Mutations in a nanobody designed against 6-carboxy-5,6,7,8-tetrahydropterin synthase

The target is 6-carboxy-5,6,7,8-tetrahydropterin synthase from Nitrospirota.

Target sequence: MYEIKVITTISAAHSLRNYPGDCKNIHGHNYKVEVVMQSEGLDNLGMAIDFRMLRQEIERLLQTLDHTYINDKPPFDTINPTAENLSQWIYDTLSKKLNRDIARVCRVNVWENENSSASYFD

Starting nanobody (VHH), numbered sequentially along the chain: EVQLVESGGGVVQPGGSLRLSCAASGFSVDYTIMYWYRQAAGIERELIASIFSERMISYVDSVKGRFTISRDNSENTMYLQMNSLRAEDTGLYYCAAYVDNEDSPSSPYEEYWGQGTLVTVSS

The two are predicted to dock like this:
């Protein structure tokens, strides 16, 4: 088994709807997003997946949130943009695009800061 | 080609029920953010419900507890079950989807709309 990991960052603002504390107000984070793929084998070039292709797909998805107010962006225009929901949305969306015969997305980690993160895995 | 076609609208008495359908083609409804909107005469279109997955569903307060959004991946169709209908629910109901456009590098996702189905709640 091989494990492939790409980490990227975005800067975005959000607020938590119906939250009884300060997080109901607009505030920003430098999010760290880690996408982990698992592979049972390698292709004829000795790669589980091309890192450049993987990074491009991650950045294509995350550019919709970077430097924005996340609450205005689908699906977070209707769903609370918690780190948990972000991690699941990224996991599900990238799995649809990236999963293949020998390789799959196995985990997404979202850090709101150095000390707090949420993960989604199946 | 992406298409969305609503059906199931009609005339119903207050307290009645209807089920709307949104048949999708050109993309998979599975893990695609989809919406139901409604528009009463002379008013801007109003979002009422959304679905991304079974665990990621949202409703506006005015329909919560009365309407249920769902989908059937094998039929590639989204549904809106509307119960306890009121006169204020009268309007044209649209489905919408936010679909990945792989041919557009600067705008990777596009919003697509159906043409709507009319719901009339009157005695």
């Amino acid at each position: 088994m091989y494990e492939i990991k790409v980490i990227t960052t975005i800067s975005a603002a959000h607020s938590l709807r119906n939250y009884p504390g300060d997080c109901k107000n607009i505030h920003g984070h430098n999010y760290k997003v880690e996408v982990v793929m698992q592979s049972e084998g390698l292709d004829n070039l000795g790669m589980a997946i091309d890192f450049r292709m993987l990074r491009q797909e991650i950045e294509r998805l995350l550019q919709t949130l970077d430097h924005t107010y996340i609450n205005d962006k689908p699906p977070f225009d209707t769903i609370n943009p918690t780190a948990e929901n972000l991690s699941q949305w990224i996991y599900d969306t990238l799995s649809k695009k990236l999963n293949r015969d020998i390789a799959r997305v196995c985990r997404v980690n979202v850090w709101e800061n150095e000390n707090s993160s949420a993960s989604y895995f199946d | 080609e992406v298409q969305l076609v609503e059906s199931g609208g009609g005339v119903v008495q207050p307290g009645g029920s209807l089920r709307l359908s949104c048949a999708a083609s050109g993309f998979s409804v599975d893990y695609t953010i989809m919406y139901w909107y409604r528009q009463a005469a002379g008013i801007e279109r109003e979002l009422i419900a959304s679905i991304f997955s079974e665990r990621m569903i949202s409703y506006v307060d005015s329909v919560k507890g009365r309407f249920t959004i769902s989908r059937d991946n094998s039929e590639n169709t989204m549904y809106l079950q509307m119960n306890s209908l009121r006169a204020e629910d009268t309007g044209l109901y649209y489905c919408a989807a936010y679909v990945d456009n792989e041919d557009s590098p600067s705008s990777p996702y596009e919003e697509y709309w159906g043409q709507g189905t009319l719901v009339t709640v009157s005695s």

All structures and binding effects described here are computed, and none has been checked by experiment.

Each mutant is made from the incumbent, the best design so far, which at first is the starting nanobody. The first carries S106P, at a CDR3 serine that has no consistent contact with the target. The change is predicted to hurt binding. The mutant cannot be placed on the target with confidence, so there are no contacts to explain the result. Proline restricts the backbone and may disturb the shape of the loop.

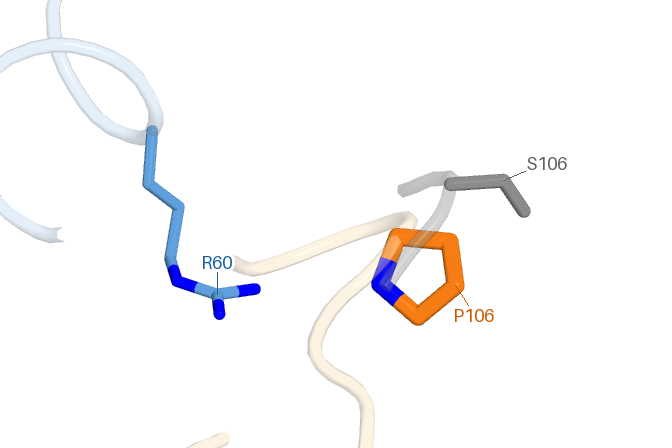
S106P near target R60, with the old side chain in gray, the new one in orange and the target in blue. These views use one predicted model apiece and draw its polar contacts as dashes; the description keeps to bonds found in a majority of the models.

M56Y replaces a CDR2 methionine that lies against target I79, N85, Q88 and W89. After this mutation, the binder is expected to lose affinity relative to the incumbent. No reliable model of the complex emerges. Methionine is slender and flexible, and a rigid ring may be unable to follow the same surface.

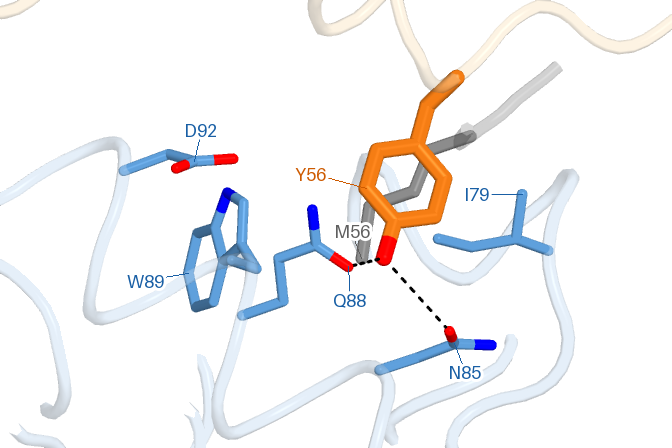
M56Y with target I79, N85, Q88, W89 and D92.

D100Y removes a CDR3 aspartate that forms salt bridges with target R60 and K97. Compared with the incumbent, its predicted binding is judged worse. The binding mode becomes uncertain, but a plausible cause is the loss of a negative charge facing these basic residues, which a neutral tyrosine cannot supply.

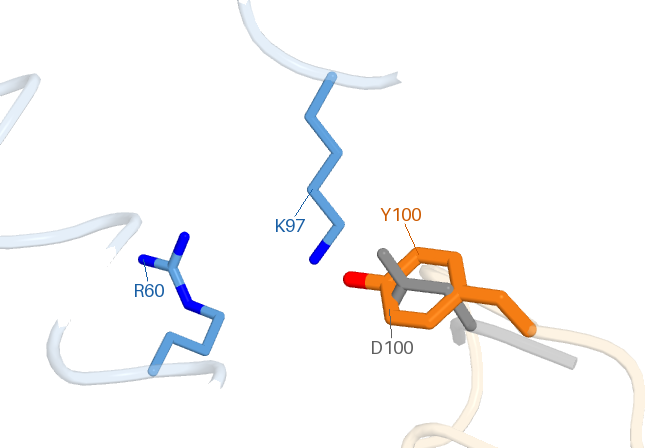
D100Y with target R60 and K97.

Y109V shortens a CDR3 tyrosine that rests on target L61 and T64. In the model, it produces looser binding than the incumbent. The valine's contacts cannot be assigned with confidence. It is probably too short to cover the stretch of helix that the ring reaches.

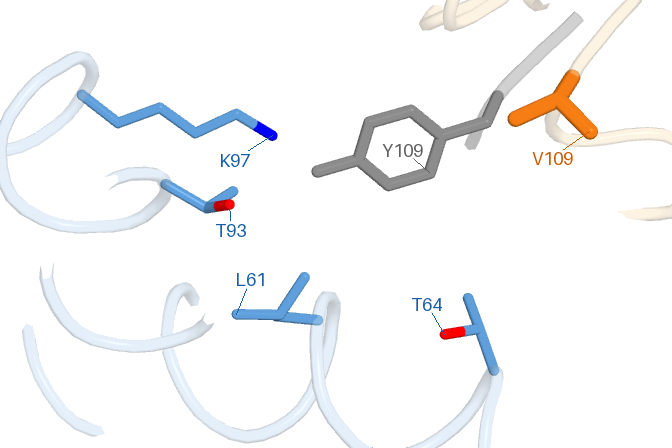
Y109V with target L61, T64, T93 and K97.

The binder, still the starting design, is next changed by I33T, at a CDR1 isoleucine touching target P75. What follows is a large predicted enhancement of binding, and this mutant becomes the incumbent. The threonine sits against both P74 and P75 in the target loop, while binder Y35 gains contact with target P74 and gives up its contact with T78. Threonine keeps the branched shape of isoleucine in a smaller, more polar form, which may let CDR1 settle more closely around the prolines.

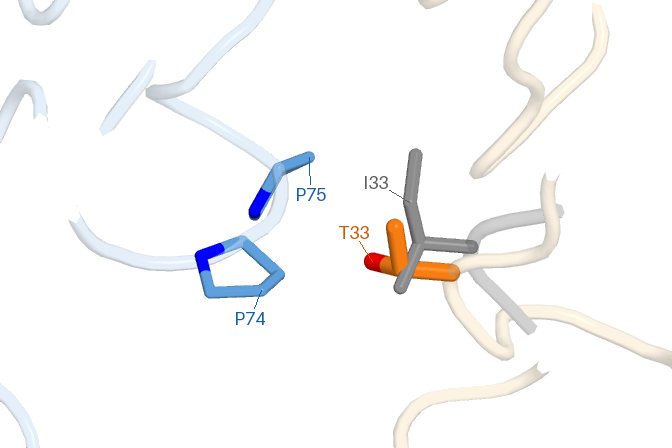
I33T with target P74 and P75.

F52Y adds a hydroxyl to a CDR2 phenylalanine lying against target P75, W89 and D92. The prediction places it below the incumbent. The tyrosine keeps those contacts and adds hydrogen bonds to the side chain and backbone of target T93, so the contacts alone do not explain the loss. One possibility is that the new bonds fail to repay the cost of taking the hydroxyl out of water.

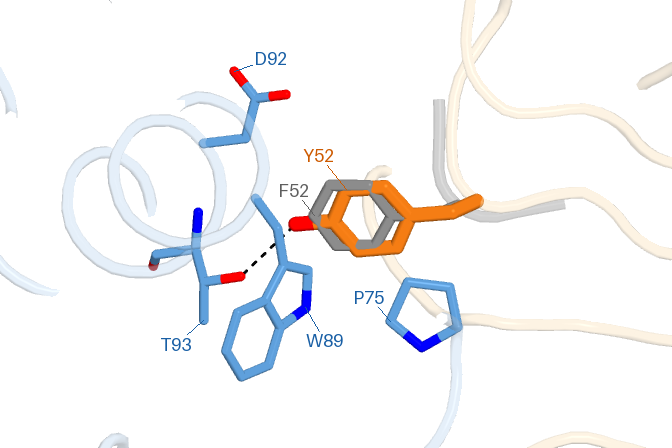
F52Y with target P75, W89, D92 and T93.

M56H returns to the CDR2 methionine that contacts target I79, N85, Q88 and W89. The change is predicted to hurt binding badly, and the mutant has no dependable position on the target. Histidine and tyrosine both put a rigid ring with polar atoms here, so their results suggest that the site prefers a pliable, nonpolar chain.

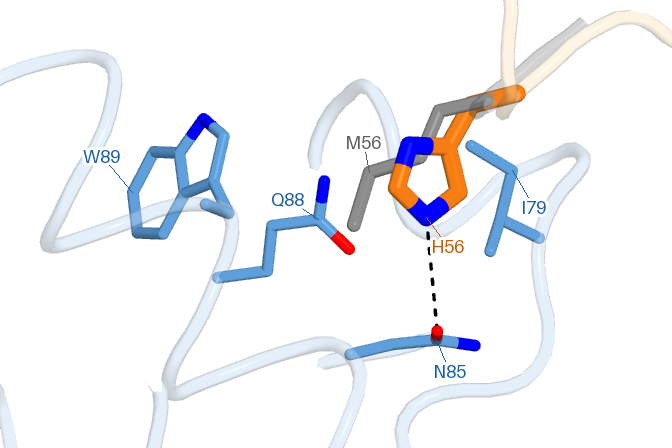
M56H with target I79, N85, Q88 and W89.

E102Y replaces a CDR3 glutamate that only grazes target R60. After this mutation, the binder is expected to show about the same affinity as the incumbent, which stays in place. The tyrosine hydrogen bonds to the backbone of target E57 and lies against R60, L61 and K97. Meanwhile binder D100 loses its salt bridge to target K97, and binder P108 and Y109 lose contact with target R60 and L61, respectively. The new ring seems to take over surface its neighbors already use, so that gains and losses cancel.

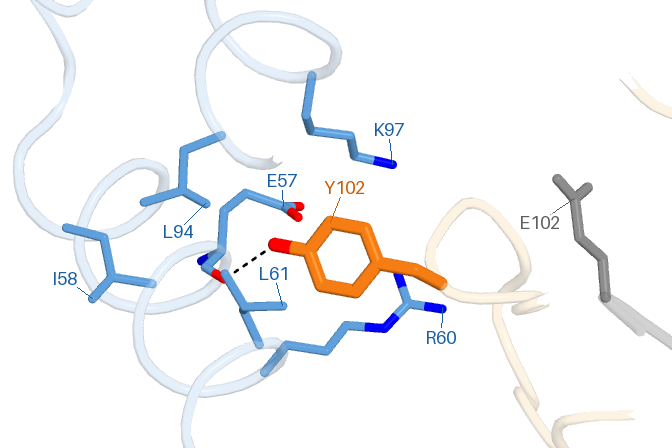
E102Y, with the old binder laid onto the new pose, among target E57, I58, R60, L61, L94 and K97.

Y98L changes a CDR3 tyrosine that leans on target P74. Set against the incumbent, its modeled binding is judged far worse. Leucine still touches P74, and binder M56 and Y109 pick up contacts with target F76 and P74, respectively. However, binder Y35 parts from target P74, binder F52 parts from target D92, and the backbone of binder N101 loses its hydrogen bond to target R60. Such scattered changes suggest that the tyrosine helps hold the binding loops in position.

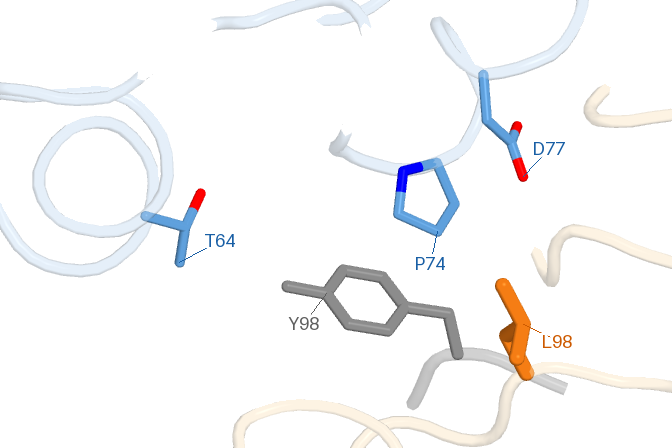
Y98L with target T64, P74 and D77.

T33L alters the CDR1 threonine introduced earlier, which contacts target P74 and P75. It produces much looser predicted binding than the incumbent, and no trustworthy arrangement of the complex is found. Both leucine and the original isoleucine are larger and less polar than threonine, which fits the idea that there is little room beside the prolines.

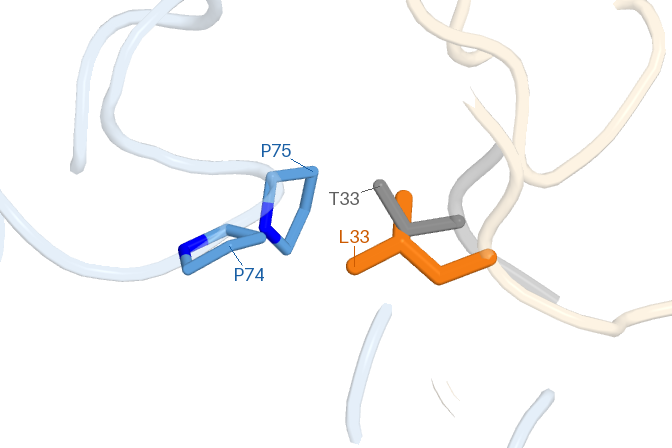
T33L with target P74 and P75.

The binder is then changed by S28T, at a CDR1 serine in marginal contact with target K96. The computed result is enhanced binding, and the new incumbent carries S28T together with I33T. The threonine hydrogen bonds to K96 through both its backbone and its side chain. Serine also has a hydroxyl, so the benefit may come from the added methyl group restricting the residue to a shape that suits the lysine.

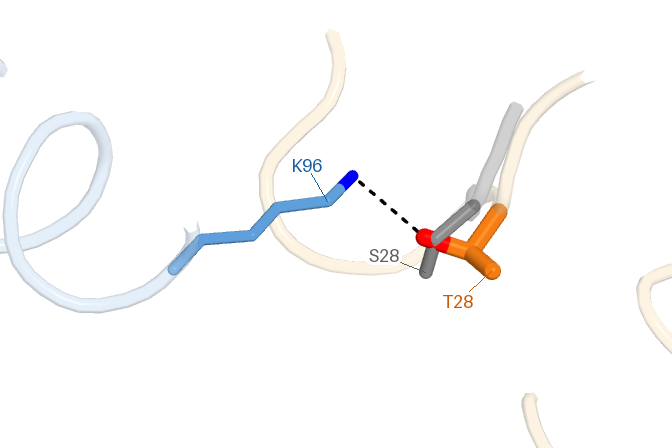
S28T with target K96.

S53N lengthens a CDR2 serine that just brushes target Q88. The prediction places it roughly level with the incumbent, and it is not carried forward. The asparagine forms a hydrogen bond to target D92. That bond may be worth little more than the bonds to water that it replaces.

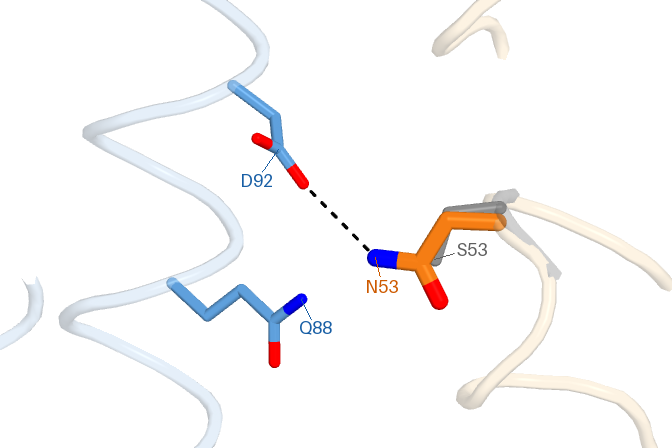
S53N with target Q88 and D92.

Y98L is now made in the design that carries S28T, where the CDR3 tyrosine still rests on target P74. The change is predicted to hurt binding severely. As before, leucine keeps the P74 contact and binder M56 reaches target F76. This time the losses fall on target K96, which is left without the backbone hydrogen bond from binder T28, the salt bridge from binder D30 and the hydrogen bond from binder T32. In both backgrounds the damage appears away from the mutation, again suggesting a supporting role for the ring.

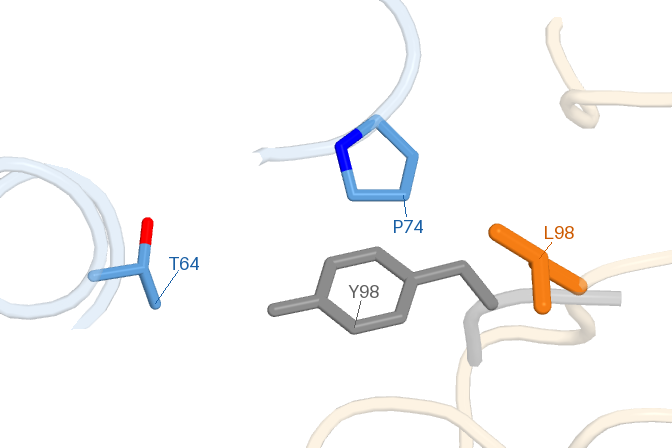
Y98L with target T64 and P74.

E111M replaces a CDR3 glutamate that makes no lasting contact with the target. After this mutation, the binder is expected to gain affinity over the incumbent, so E111M is kept alongside S28T and I33T. The methionine has no lasting contact either, and the interface offers no direct explanation. Removing a charge or adding a nonpolar chain might favor a useful CDR3 conformation, but this is conjecture.

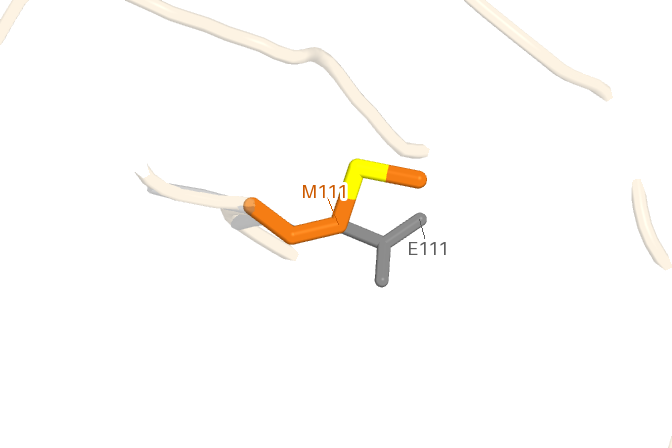
E111M, with no target residue close enough to be drawn.

Y35V changes a CDR1 tyrosine that lies against target P74 and D77 and hydrogen bonds to D77. Compared with the incumbent, its predicted binding is judged much worse. Valine makes no consistent contact with the target, although binder L47 now touches target D77 and binder M111 touches target P74. These contacts apparently cannot replace a ring that reaches the loop and delivers a hydroxyl to the aspartate.

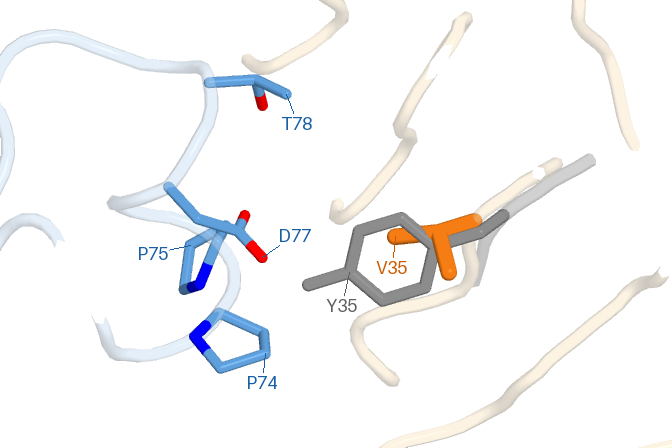
Y35V with target P74, P75, D77 and T78.

Y109K puts a lysine in place of the CDR3 tyrosine that covers target L61 and T64. In the model, it produces far looser binding than the incumbent. The lysine finds no stable partner, and target K96 loses its hydrogen bonds with binder T32 and the backbone of binder T28. Binder F52 and M56 gain contacts with target P75 and F76, respectively, and binder D100 no longer sits close to the like charge of target E57, but these changes do not make up the difference. Taken with Y109V, the result suggests that this patch needs a broad, uncharged side chain.

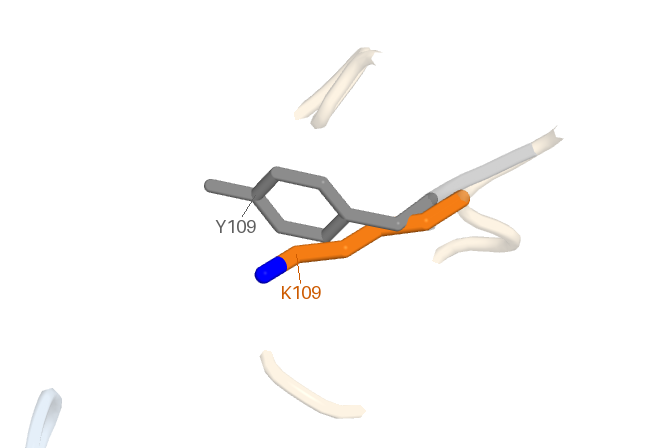
Y109K, with the old binder laid onto the new pose and no target residue near enough to be drawn.

The binder is changed by Y98S, which removes the CDR3 ring lying on target P74. What follows is a large predicted impairment of binding. Serine does not keep hold of the target, binder M56 again meets target F76, and the same links from binder T28, D30 and T32 to target K96 disappear as in the second Y98L mutant. Since neither a nonpolar chain nor a small hydroxyl group substitutes for tyrosine, its size and flat shape are probably what matter.

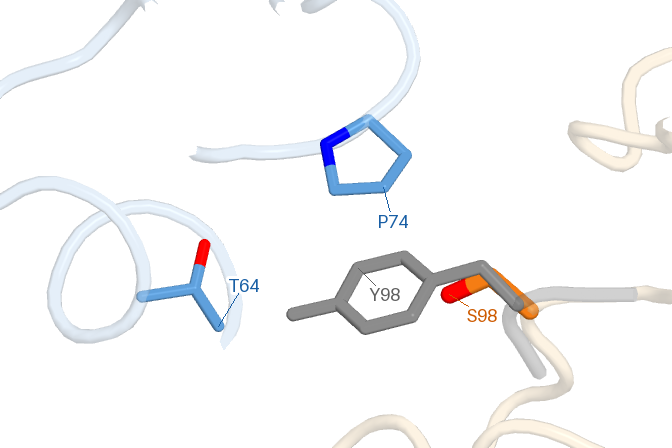
Y98S with target T64 and P74.

F52H replaces the CDR2 phenylalanine, which in this incumbent contacts target W89 and D92. The prediction places it far below the incumbent. Histidine retains those contacts and adds a hydrogen bond to D92, while binder D30 loses its salt bridge to target K96. As with F52Y, a more polar ring adds hydrogen bonding yet fares worse, which suggests that the site beside target W89 is best filled by a nonpolar one.

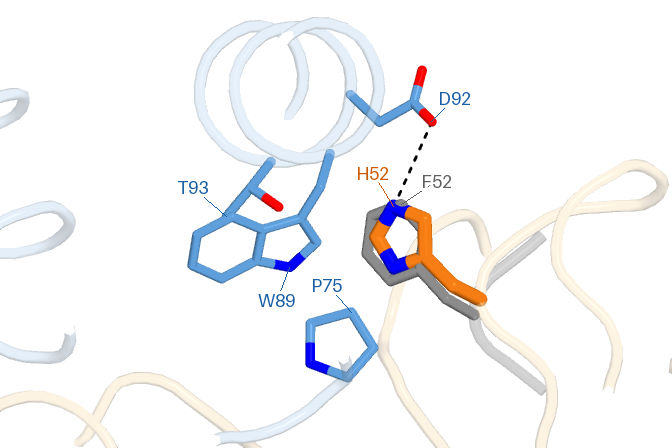
F52H with target P75, W89, D92 and T93.

The best design overall carries S28T, I33T and E111M. Its predicted binding is far better than that of the starting nanobody, and its interface is modeled with confidence.

Final sequence: EVQLVESGGGVVQPGGSLRLSCAASGFTVDYTTMYWYRQAAGIERELIASIFSERMISYVDSVKGRFTISRDNSENTMYLQMNSLRAEDTGLYYCAAYVDNEDSPSSPYEMYWGQGTLVTVSS

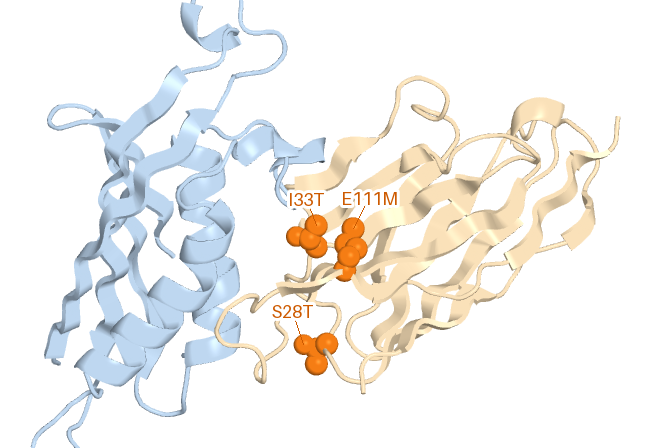
The whole final complex, with the target in pale blue, the binder in pale orange and the side chains that differ from the start as orange spheres.

The predictions favor a binder that fits closely around the target loop from P74 to T78. This calls for a small threonine at binder position 33, a tyrosine at 35 to reach target D77 and a tyrosine at 98 against target P74, with binder L47, S50 and S58, which remain unvaried, meeting target T78. Around target W89, the preferred binder side chains are nonpolar, with phenylalanine at 52 and flexible methionine at 56. Target L61 and T64 are best covered by the broad ring of binder Y109.

The target's basic residues favor polar and acidic partners, with binder T28, D30 and T32 gathered around target K96 and binder D100 paired with target R60 and K97. Methionine is preferred to glutamate at binder position 111, for reasons the contacts do not reveal. Within the binder, the predictions argue against replacing the tyrosines at 35, 98 and 109 with nonaromatic residues, enlarging position 33, putting polar rings at 52 or 56, removing the charge at 100 or placing proline at 106. An added hydrogen bond is not enough by itself to improve predicted binding, so each one should be weighed against the polarity it buries and the existing contacts it displaces.